# Reading nanobody substitutions against a phage protein

The target is a protein, or possibly one domain of a protein, from an unclassified phage of the class Caudoviricetes.

Target sequence: MSARSKRIAQANREWAASLDELDRELFVAYNAPRLAQLHRAARRGDGDALHQARRLQSRLDACRKVSKQGLRNKY

The binder is a nanobody (VHH), numbered sequentially along its chain rather than by an antibody scheme.

Starting sequence: QVQLQESGGGLVQAGGSLRLSCAASGRGLILEKAGWYRQAPGKERELVATISFDGDTDYADSVRGRFTIARDNAKNTVYLQMNSLNPEDTAVYYCNADVTLFFSPGIYDYWGQGTQVTVSS

The site on the target is almost entirely helical. It includes basic residues (Arg4, Arg7, Arg55, Arg59), acidic ones (Glu14, Asp23), and aromatic and aliphatic side chains (Trp15, Leu19, Leu26, Phe27, Tyr30).

Every structure and binding outcome here is a computer prediction, not a measurement. Each variant is made from and compared with the current lead, which at first is the starting design.

## p.Ile107Val

What does shortening Ile107 in the binder's CDR3 do?

Result: Affinity is expected to stay about the same, and the lead stands. Isoleucine and valine both only graze target Arg55, so the missing carbon probably matters little.

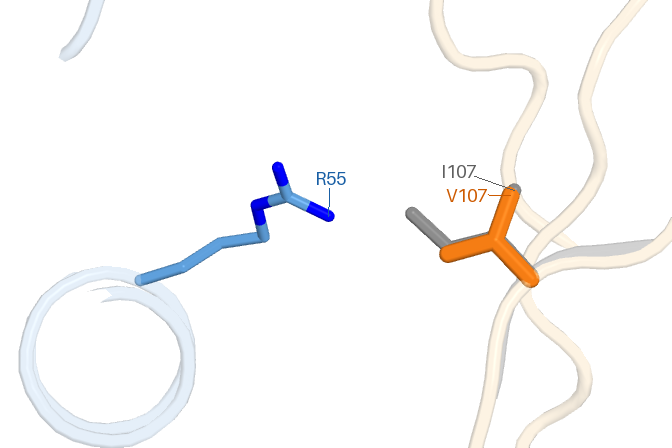
The p.Ile107Val substitution beside target Arg55, with the old side chain gray, the new one orange and target residues blue. Here and below, any dashes link polar atoms that lie close in one sampled model; only those that persist from model to model count as bonds in the text.

## p.Ile30Asp

What happens when the binder's CDR1 residue Ile30 becomes acidic?

Result: This is expected to reduce affinity greatly. Isoleucine rests against target Trp15 and Arg59, whereas the variant cannot be placed reliably. Even with an arginine nearby, a carboxylate seems a poor substitute for nonpolar contact.

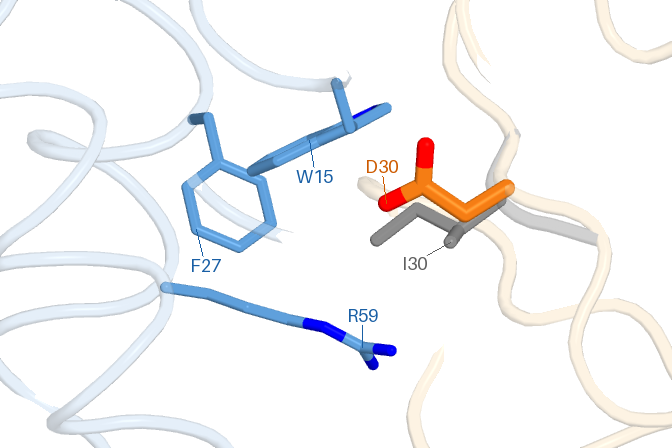
The p.Ile30Asp variant laid onto the earlier pose, with target Trp15, Phe27 and Arg59.

## p.Ile30Tyr and p.Asp54Asn

How does the binder fare with tyrosine at CDR1 position 30 and a neutral amide at CDR2 position 54?

Result: The pair is expected to reduce affinity sharply, and no dependable pose emerges. In the lead, Asp54 forms salt bridges with target Arg4 and Arg7, which asparagine cannot do. Tyrosine might also crowd target Trp15. Either substitution could be responsible.

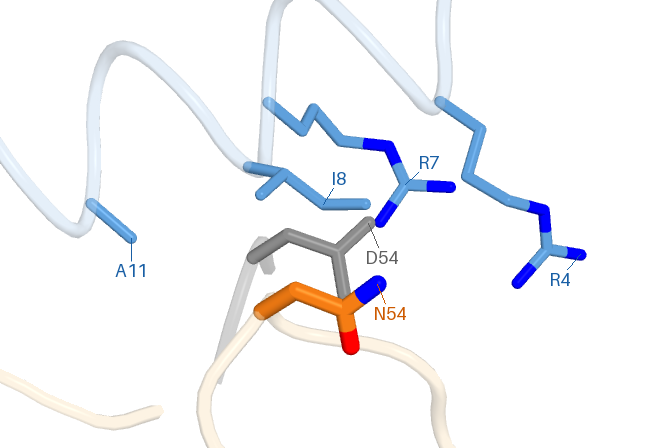
The p.Asp54Asn substitution with target Arg4, Arg7, Ile8 and Ala11.

## p.Phe53Leu

What follows from exchanging the binder's CDR2 ring at Phe53 for leucine?

Result: A large reduction in affinity is expected. Phenylalanine lies against target Ala11 and Asn12, and with leucine the binding arrangement becomes uncertain. A broad, flat ring may cover this helix surface in a way that a branched chain cannot.

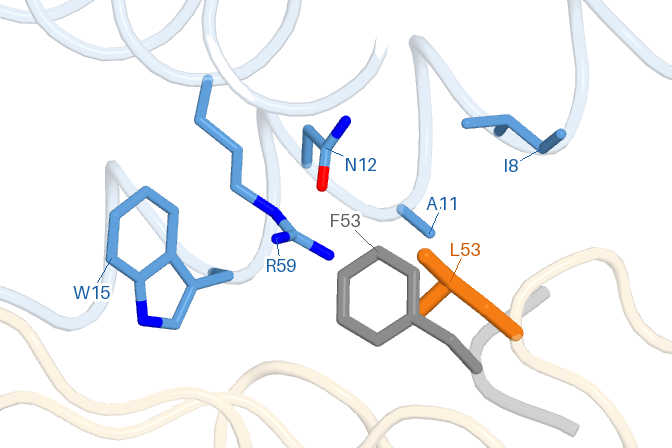
The p.Phe53Leu substitution with target Ala11, Asn12, Trp15 and Arg59.

## p.Glu32Asp

What if the binder's CDR1 residue Glu32 keeps its charge but loses a methylene group?

Result: The substitution is expected to reduce affinity. Glutamate forms salt bridges with target Arg55 and Arg59, while the aspartate variant has no trustworthy pose. Reach probably matters here as well as charge.

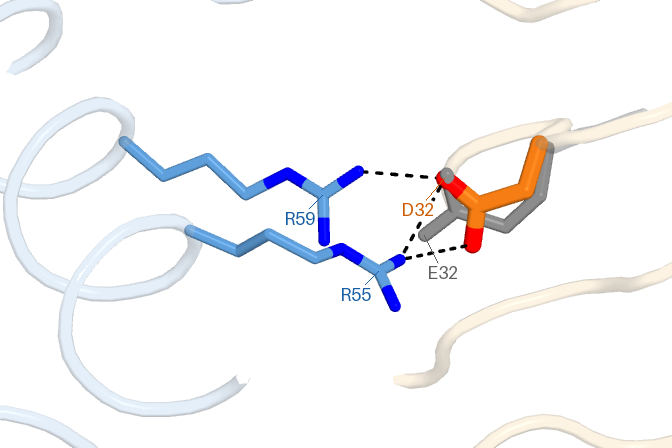
The p.Glu32Asp substitution with target Arg55 and Arg59.

## p.Phe53Asn and p.Phe103Trp

How do a small polar residue in the binder's CDR2 and a larger ring in its CDR3 combine?

Result: Together they are expected to reduce affinity severely, leaving the pose unresolved. Asparagine removes the ring that meets target Ala11 and Asn12, which might suffice given the leucine result. In the lead, Phe103 contacts target Leu26 and Tyr30, but tryptophan's own effect there cannot be separated.

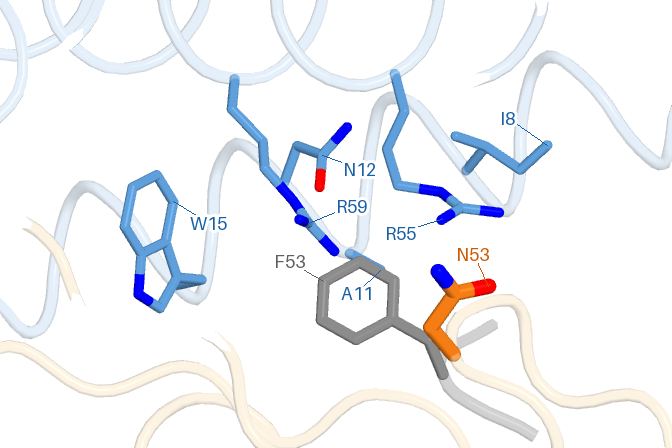
The p.Phe53Asn substitution with target Ala11, Asn12, Trp15 and Arg59.

## p.Leu101Pro and p.Phe102Val

What do proline and valine do at these neighboring positions in the binder's CDR3?

Result: Affinity is expected to fall. Phe102 nestles among target Trp15, Leu19 and Phe27. Valine reaches only Phe27, though it keeps the backbone hydrogen bond to target Asn31. Binder Phe103 stops packing against target Tyr30, while binder Leu29 gains a backbone hydrogen bond to Trp15. Lost nonpolar contact is a plausible cause. Position 101 has no lasting target contact in either form, but proline could reshape the loop.

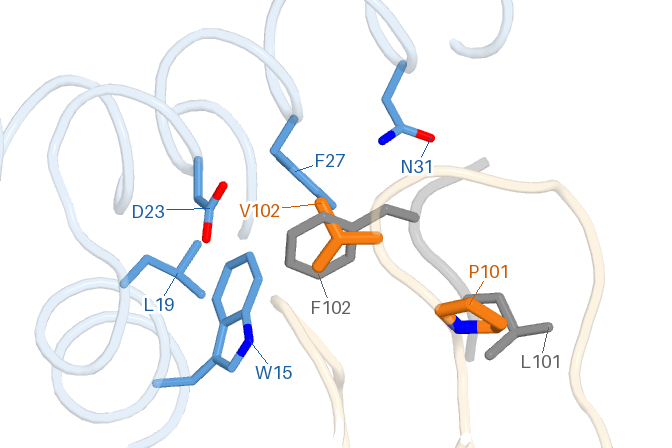
The p.Leu101Pro and p.Phe102Val substitutions with target Trp15, Leu19, Phe27 and Asn31.

## p.Asp54Glu

What does lengthening the acid at the binder's CDR2 position 54 do?

Result: It is expected to enhance affinity, and this variant becomes the current lead. Glutamate keeps the salt bridge to target Arg4 and the packing against Arg7 and Ile8, but gives up the salt bridge to Arg7. The longer chain may meet Arg4 more comfortably, although the contacts alone do not explain the gain.

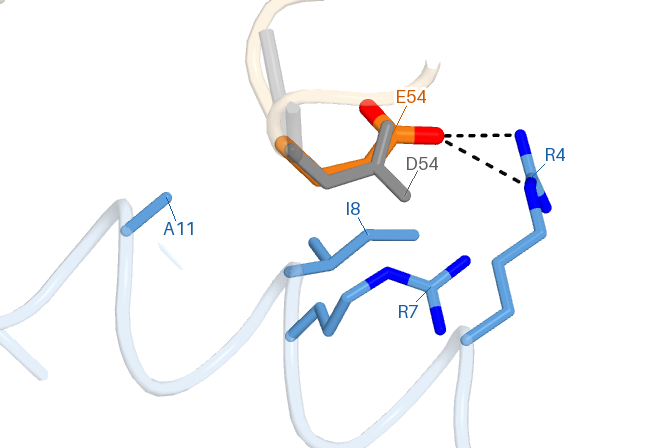
The p.Asp54Glu substitution with target Arg4, Arg7, Ile8 and Ala11.

## p.Phe53Leu alongside Glu54

How does leucine at binder position 53 fare now that its neighbor is glutamate?

Result: Once again, it is expected to reduce affinity greatly. The lead's ring touches target Ala11, Asn12 and Arg59, whereas the variant has no reliable placement. The same outcome in both backgrounds suggests that hydrophobicity alone is insufficient.

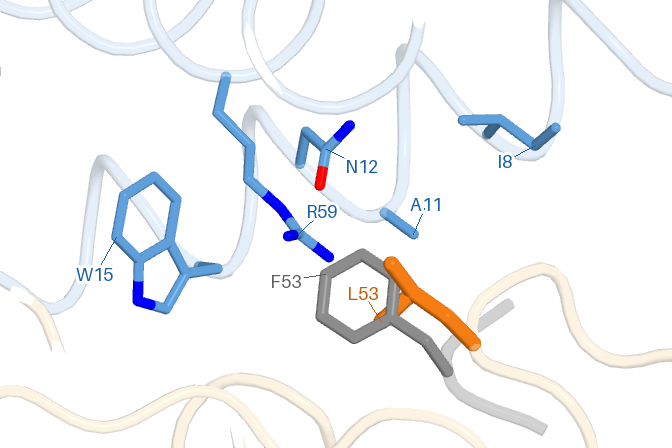
The p.Phe53Leu substitution in the Glu54 background, with target Ala11, Asn12, Trp15 and Arg59.

## p.Glu32Val and p.Pro105Asp

What happens when the binder loses an acid in CDR1 and gains one in CDR3?

Result: A steep drop in affinity is expected, and the pose is uncertain. Valine cannot make the salt bridges from Glu32 to target Arg55 and Arg59. Pro105 only brushes target Tyr30 and Arg34, but replacing it could loosen the loop, so both substitutions may contribute.

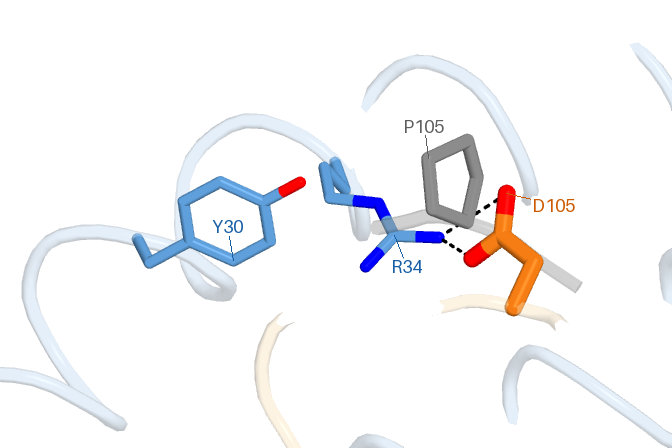
The p.Pro105Asp substitution with target Tyr30 and Arg34.

## p.Asp56Tyr and p.Phe102Gln

What comes of an aromatic residue at the binder's CDR2 position 56 and a polar one at CDR3 position 102?

Result: These substitutions are expected to reduce affinity substantially. Asp56 forms salt bridges with target Arg4 and Arg7, whereas tyrosine merely leans on them. Glutamine loses the ring's close fit with target Trp15, Leu19 and Phe27 and only skims the surface. Both losses probably count.

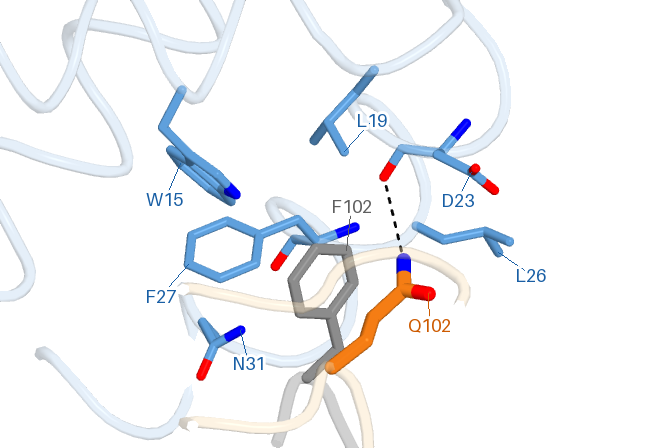
The p.Phe102Gln substitution with target Trp15, Leu19, Phe27 and Asn31.

## p.Gly28Phe and p.Leu29Phe

How does the binder respond to adjacent phenylalanines in CDR1?

Result: The pair is expected to enhance affinity, and both substitutions enter the current lead. Gly28 has no stable target contact, but Phe28 settles against target Asp23 and Leu26. Position 29 grazes target Trp15 before and after. Binder Ile30 gains contact with target Phe27, and binder Phe102 with target Asp23, while binder Arg27 loses a salt bridge to target Asp20. The new surface covered by Phe28 is a likely explanation, though it is not tested alone.

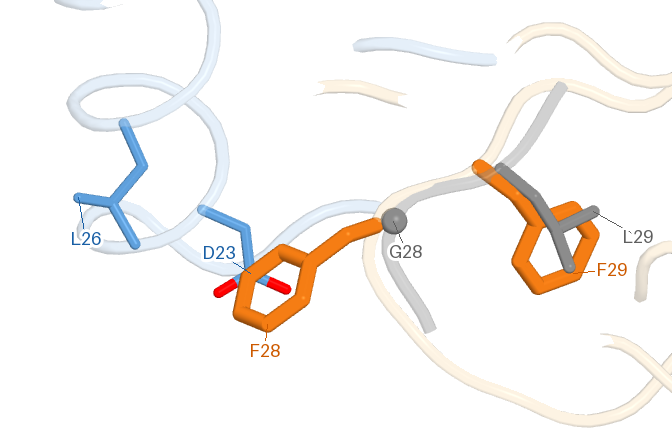
The p.Gly28Phe and p.Leu29Phe substitutions with target Asp23 and Leu26.

## p.Leu101Phe and p.Gly106Asn

What is the effect of larger side chains at these positions in the binder's CDR3?

Result: Enhanced affinity is expected, making this the current lead. Neither position touches the target consistently, before or after. Elsewhere, binder framework residue Asn73 gains a hydrogen bond to the backbone of target Ala11 and packs against Glu14, and binder Asn76 hydrogen-bonds to target Ser18. Binder Ile30, Glu54 and Phe103 lose packing against target Phe27, Arg7 and Leu26, respectively. The effect seems indirect, perhaps through a shift in how the nanobody sits.

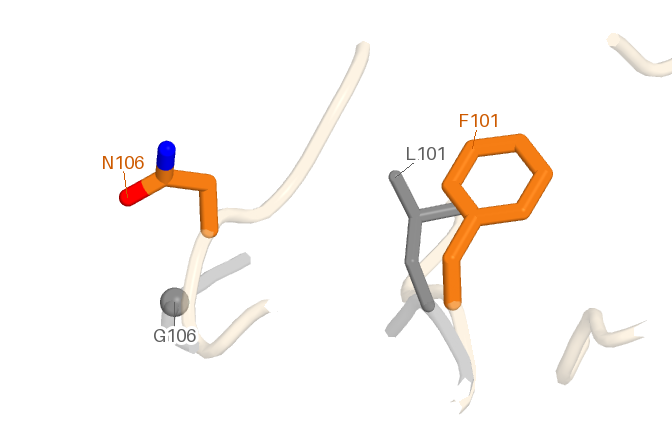
The p.Leu101Phe and p.Gly106Asn substitutions, with no target residue close enough to be drawn.

## p.Arg27Lys and p.Phe103Arg

What if the binder carries lysine at CDR1 position 27 and arginine at CDR3 position 103?

Result: This combination is expected to reduce affinity. Lysine keeps the salt bridge to target Asp23 but lacks arginine's packing there. Arg103 still lies against target Tyr30, which binder Phe102 now also contacts. Arginine may be a poorer partner for that ring than phenylalanine, but these modest changes leave the cause open.

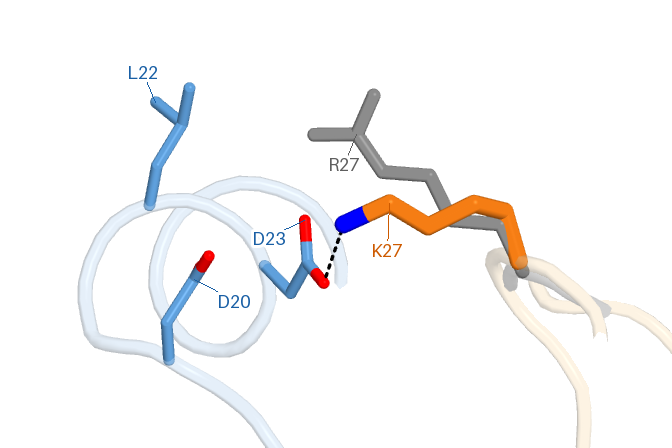
The p.Arg27Lys substitution with target Asp20, Leu22 and Asp23.

## p.Ile30Leu and p.Phe102Leu

How does leucine serve at the binder's CDR1 position 30 and CDR3 position 102?

Result: Affinity is expected to be far lower. Leu30 keeps isoleucine's contacts with target Trp15 and Arg59. Leu102 still meets target Trp15 and Phe27 but loses Leu19, Asp23 and the backbone hydrogen bond to Asn31. Binder Arg27 also stops packing against target Asp23, while binder Glu54 regains contact with target Arg7. The contacts point toward position 102 without clearing position 30.

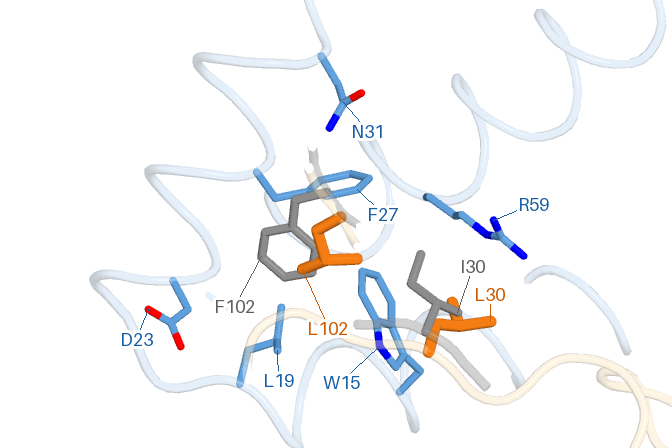
The p.Ile30Leu and p.Phe102Leu substitutions with target Trp15, Leu19, Phe27, Asn31 and Arg59.

## p.Arg27Tyr and p.Phe102Leu

What happens when leucine at binder position 102 is paired with tyrosine at CDR1 position 27?

Result: These too are expected to reduce affinity greatly. Tyrosine gives up arginine's salt bridge to target Asp23 and finds no lasting partner. Leu102 again packs only against target Trp15 and Phe27. The recurring loss suggests that leucine underfills this spot, though it never appears alone.

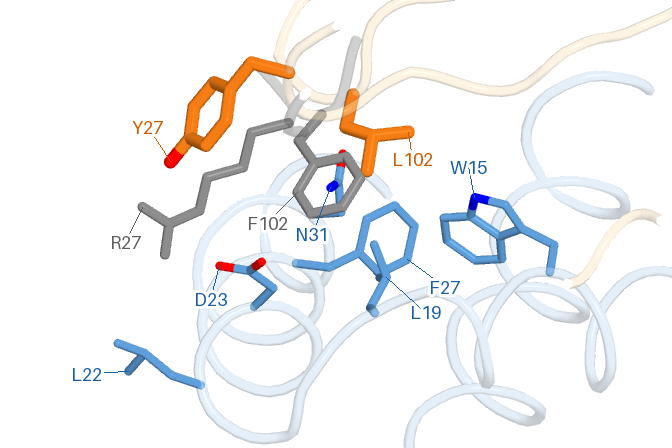
The p.Arg27Tyr and p.Phe102Leu substitutions with target Trp15, Leu19, Asp23 and Phe27.

## p.Glu54Asp and p.Asp98Asn

What results from restoring aspartate at the binder's CDR2 position 54 while neutralizing Asp98 in CDR3?

Result: A reduction in affinity is expected. Asp54 regains its salt bridge and packing with target Arg7. However, binder Asp56 loses its salt bridge to target Arg4, and binder Asn73 its hydrogen bond to target Ala11. This agrees with the earlier preference for glutamate, although position 98, which has no sustained target contact, could act indirectly.

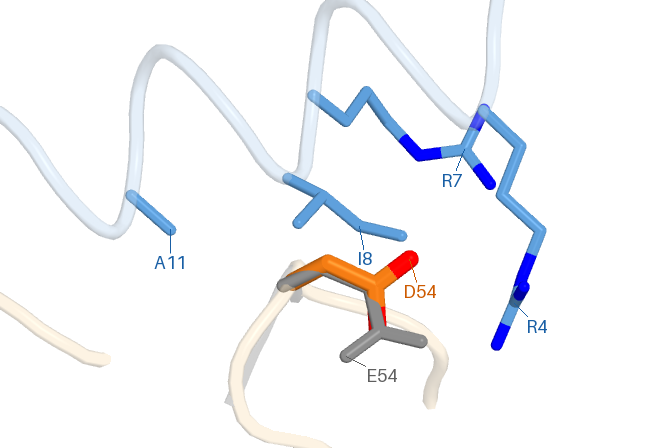
The p.Glu54Asp substitution with target Arg4, Arg7, Ile8 and Ala11.

## p.Phe28Gly and p.Phe103Thr

How does the binder fare with small residues replacing the rings at CDR1 position 28 and CDR3 position 103?

Result: The pair is expected to reduce affinity by a wide margin. Glycine abandons target Asp23 and Leu26, while threonine still touches target Tyr30, presumably over less area. Binder Glu54 switches its salt bridge from target Arg4 to Arg55, and binder Asn73 loses its bond to target Ala11. Binder Arg27 trades packing against target Asp23 for a salt bridge to Asp20. These shifts suggest that the rings help hold the pose, though their separate roles are unknown.

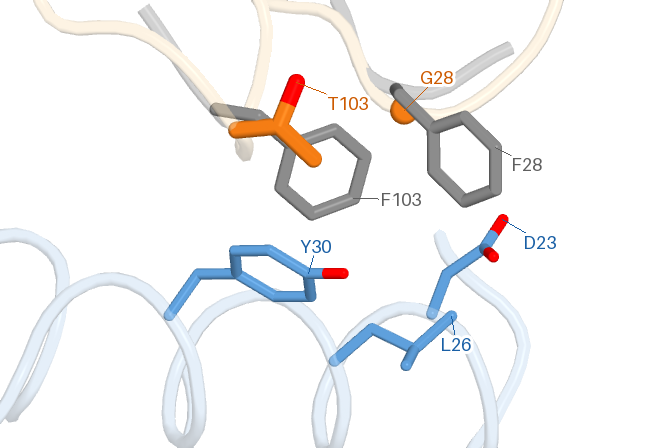
The p.Phe28Gly and p.Phe103Thr substitutions with target Asp23, Leu26 and Tyr30.

## The final design

The best design carries p.Gly28Phe, p.Leu29Phe, p.Asp54Glu, p.Leu101Phe and p.Gly106Asn. Its interface is predicted with confidence, and together these substitutions are expected to enhance affinity greatly over the starting design.

Final sequence: QVQLQESGGGLVQAGGSLRLSCAASGRFFILEKAGWYRQAPGKERELVATISFEGDTDYADSVRGRFTIARDNAKNTVYLQMNSLNPEDTAVYYCNADVTFFFSPNIYDYWGQGTQVTVSS

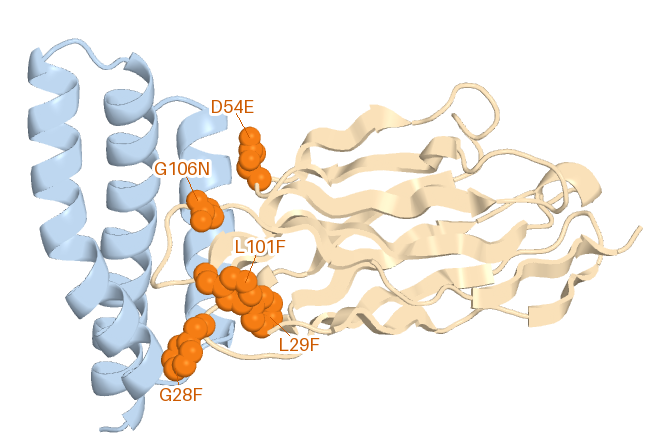
The whole final complex, with the target pale blue, the binder pale orange and side chains that differ from the start shown as orange spheres.

## What this target wants from a binder

The predictions favor broad nonpolar side chains against the target's helices. Binder Phe53 covers target Ala11, Asn12 and Trp15, and binder Ile30 meets target Trp15 and Arg59. Binder Phe102 fits among target Trp15, Leu19, Asp23 and Phe27. On evidence from paired substitutions, rings also appear to suit binder position 28, against target Asp23 and Leu26, and position 103, against target Tyr30.

They also favor complementary charges with suitable reach: binder Glu32 for target Arg55 and Arg59, Glu54 for target Arg4, Asp56 for target Arg4 and Arg7, and Arg27 for target Asp23. Binder framework residues Asn73, Ala74 and Asn76 add hydrogen bonds to target Ala11, Glu14 and Ser18, respectively. The pairing of binder Phe101 and Asn106 is favored despite making no steady contact.

The clearest changes to avoid in the binder are aspartate at position 30 or 32 and leucine at position 53. Variants that replace Phe102 or remove an interface charge also fare worse in the predictions, though always alongside another substitution.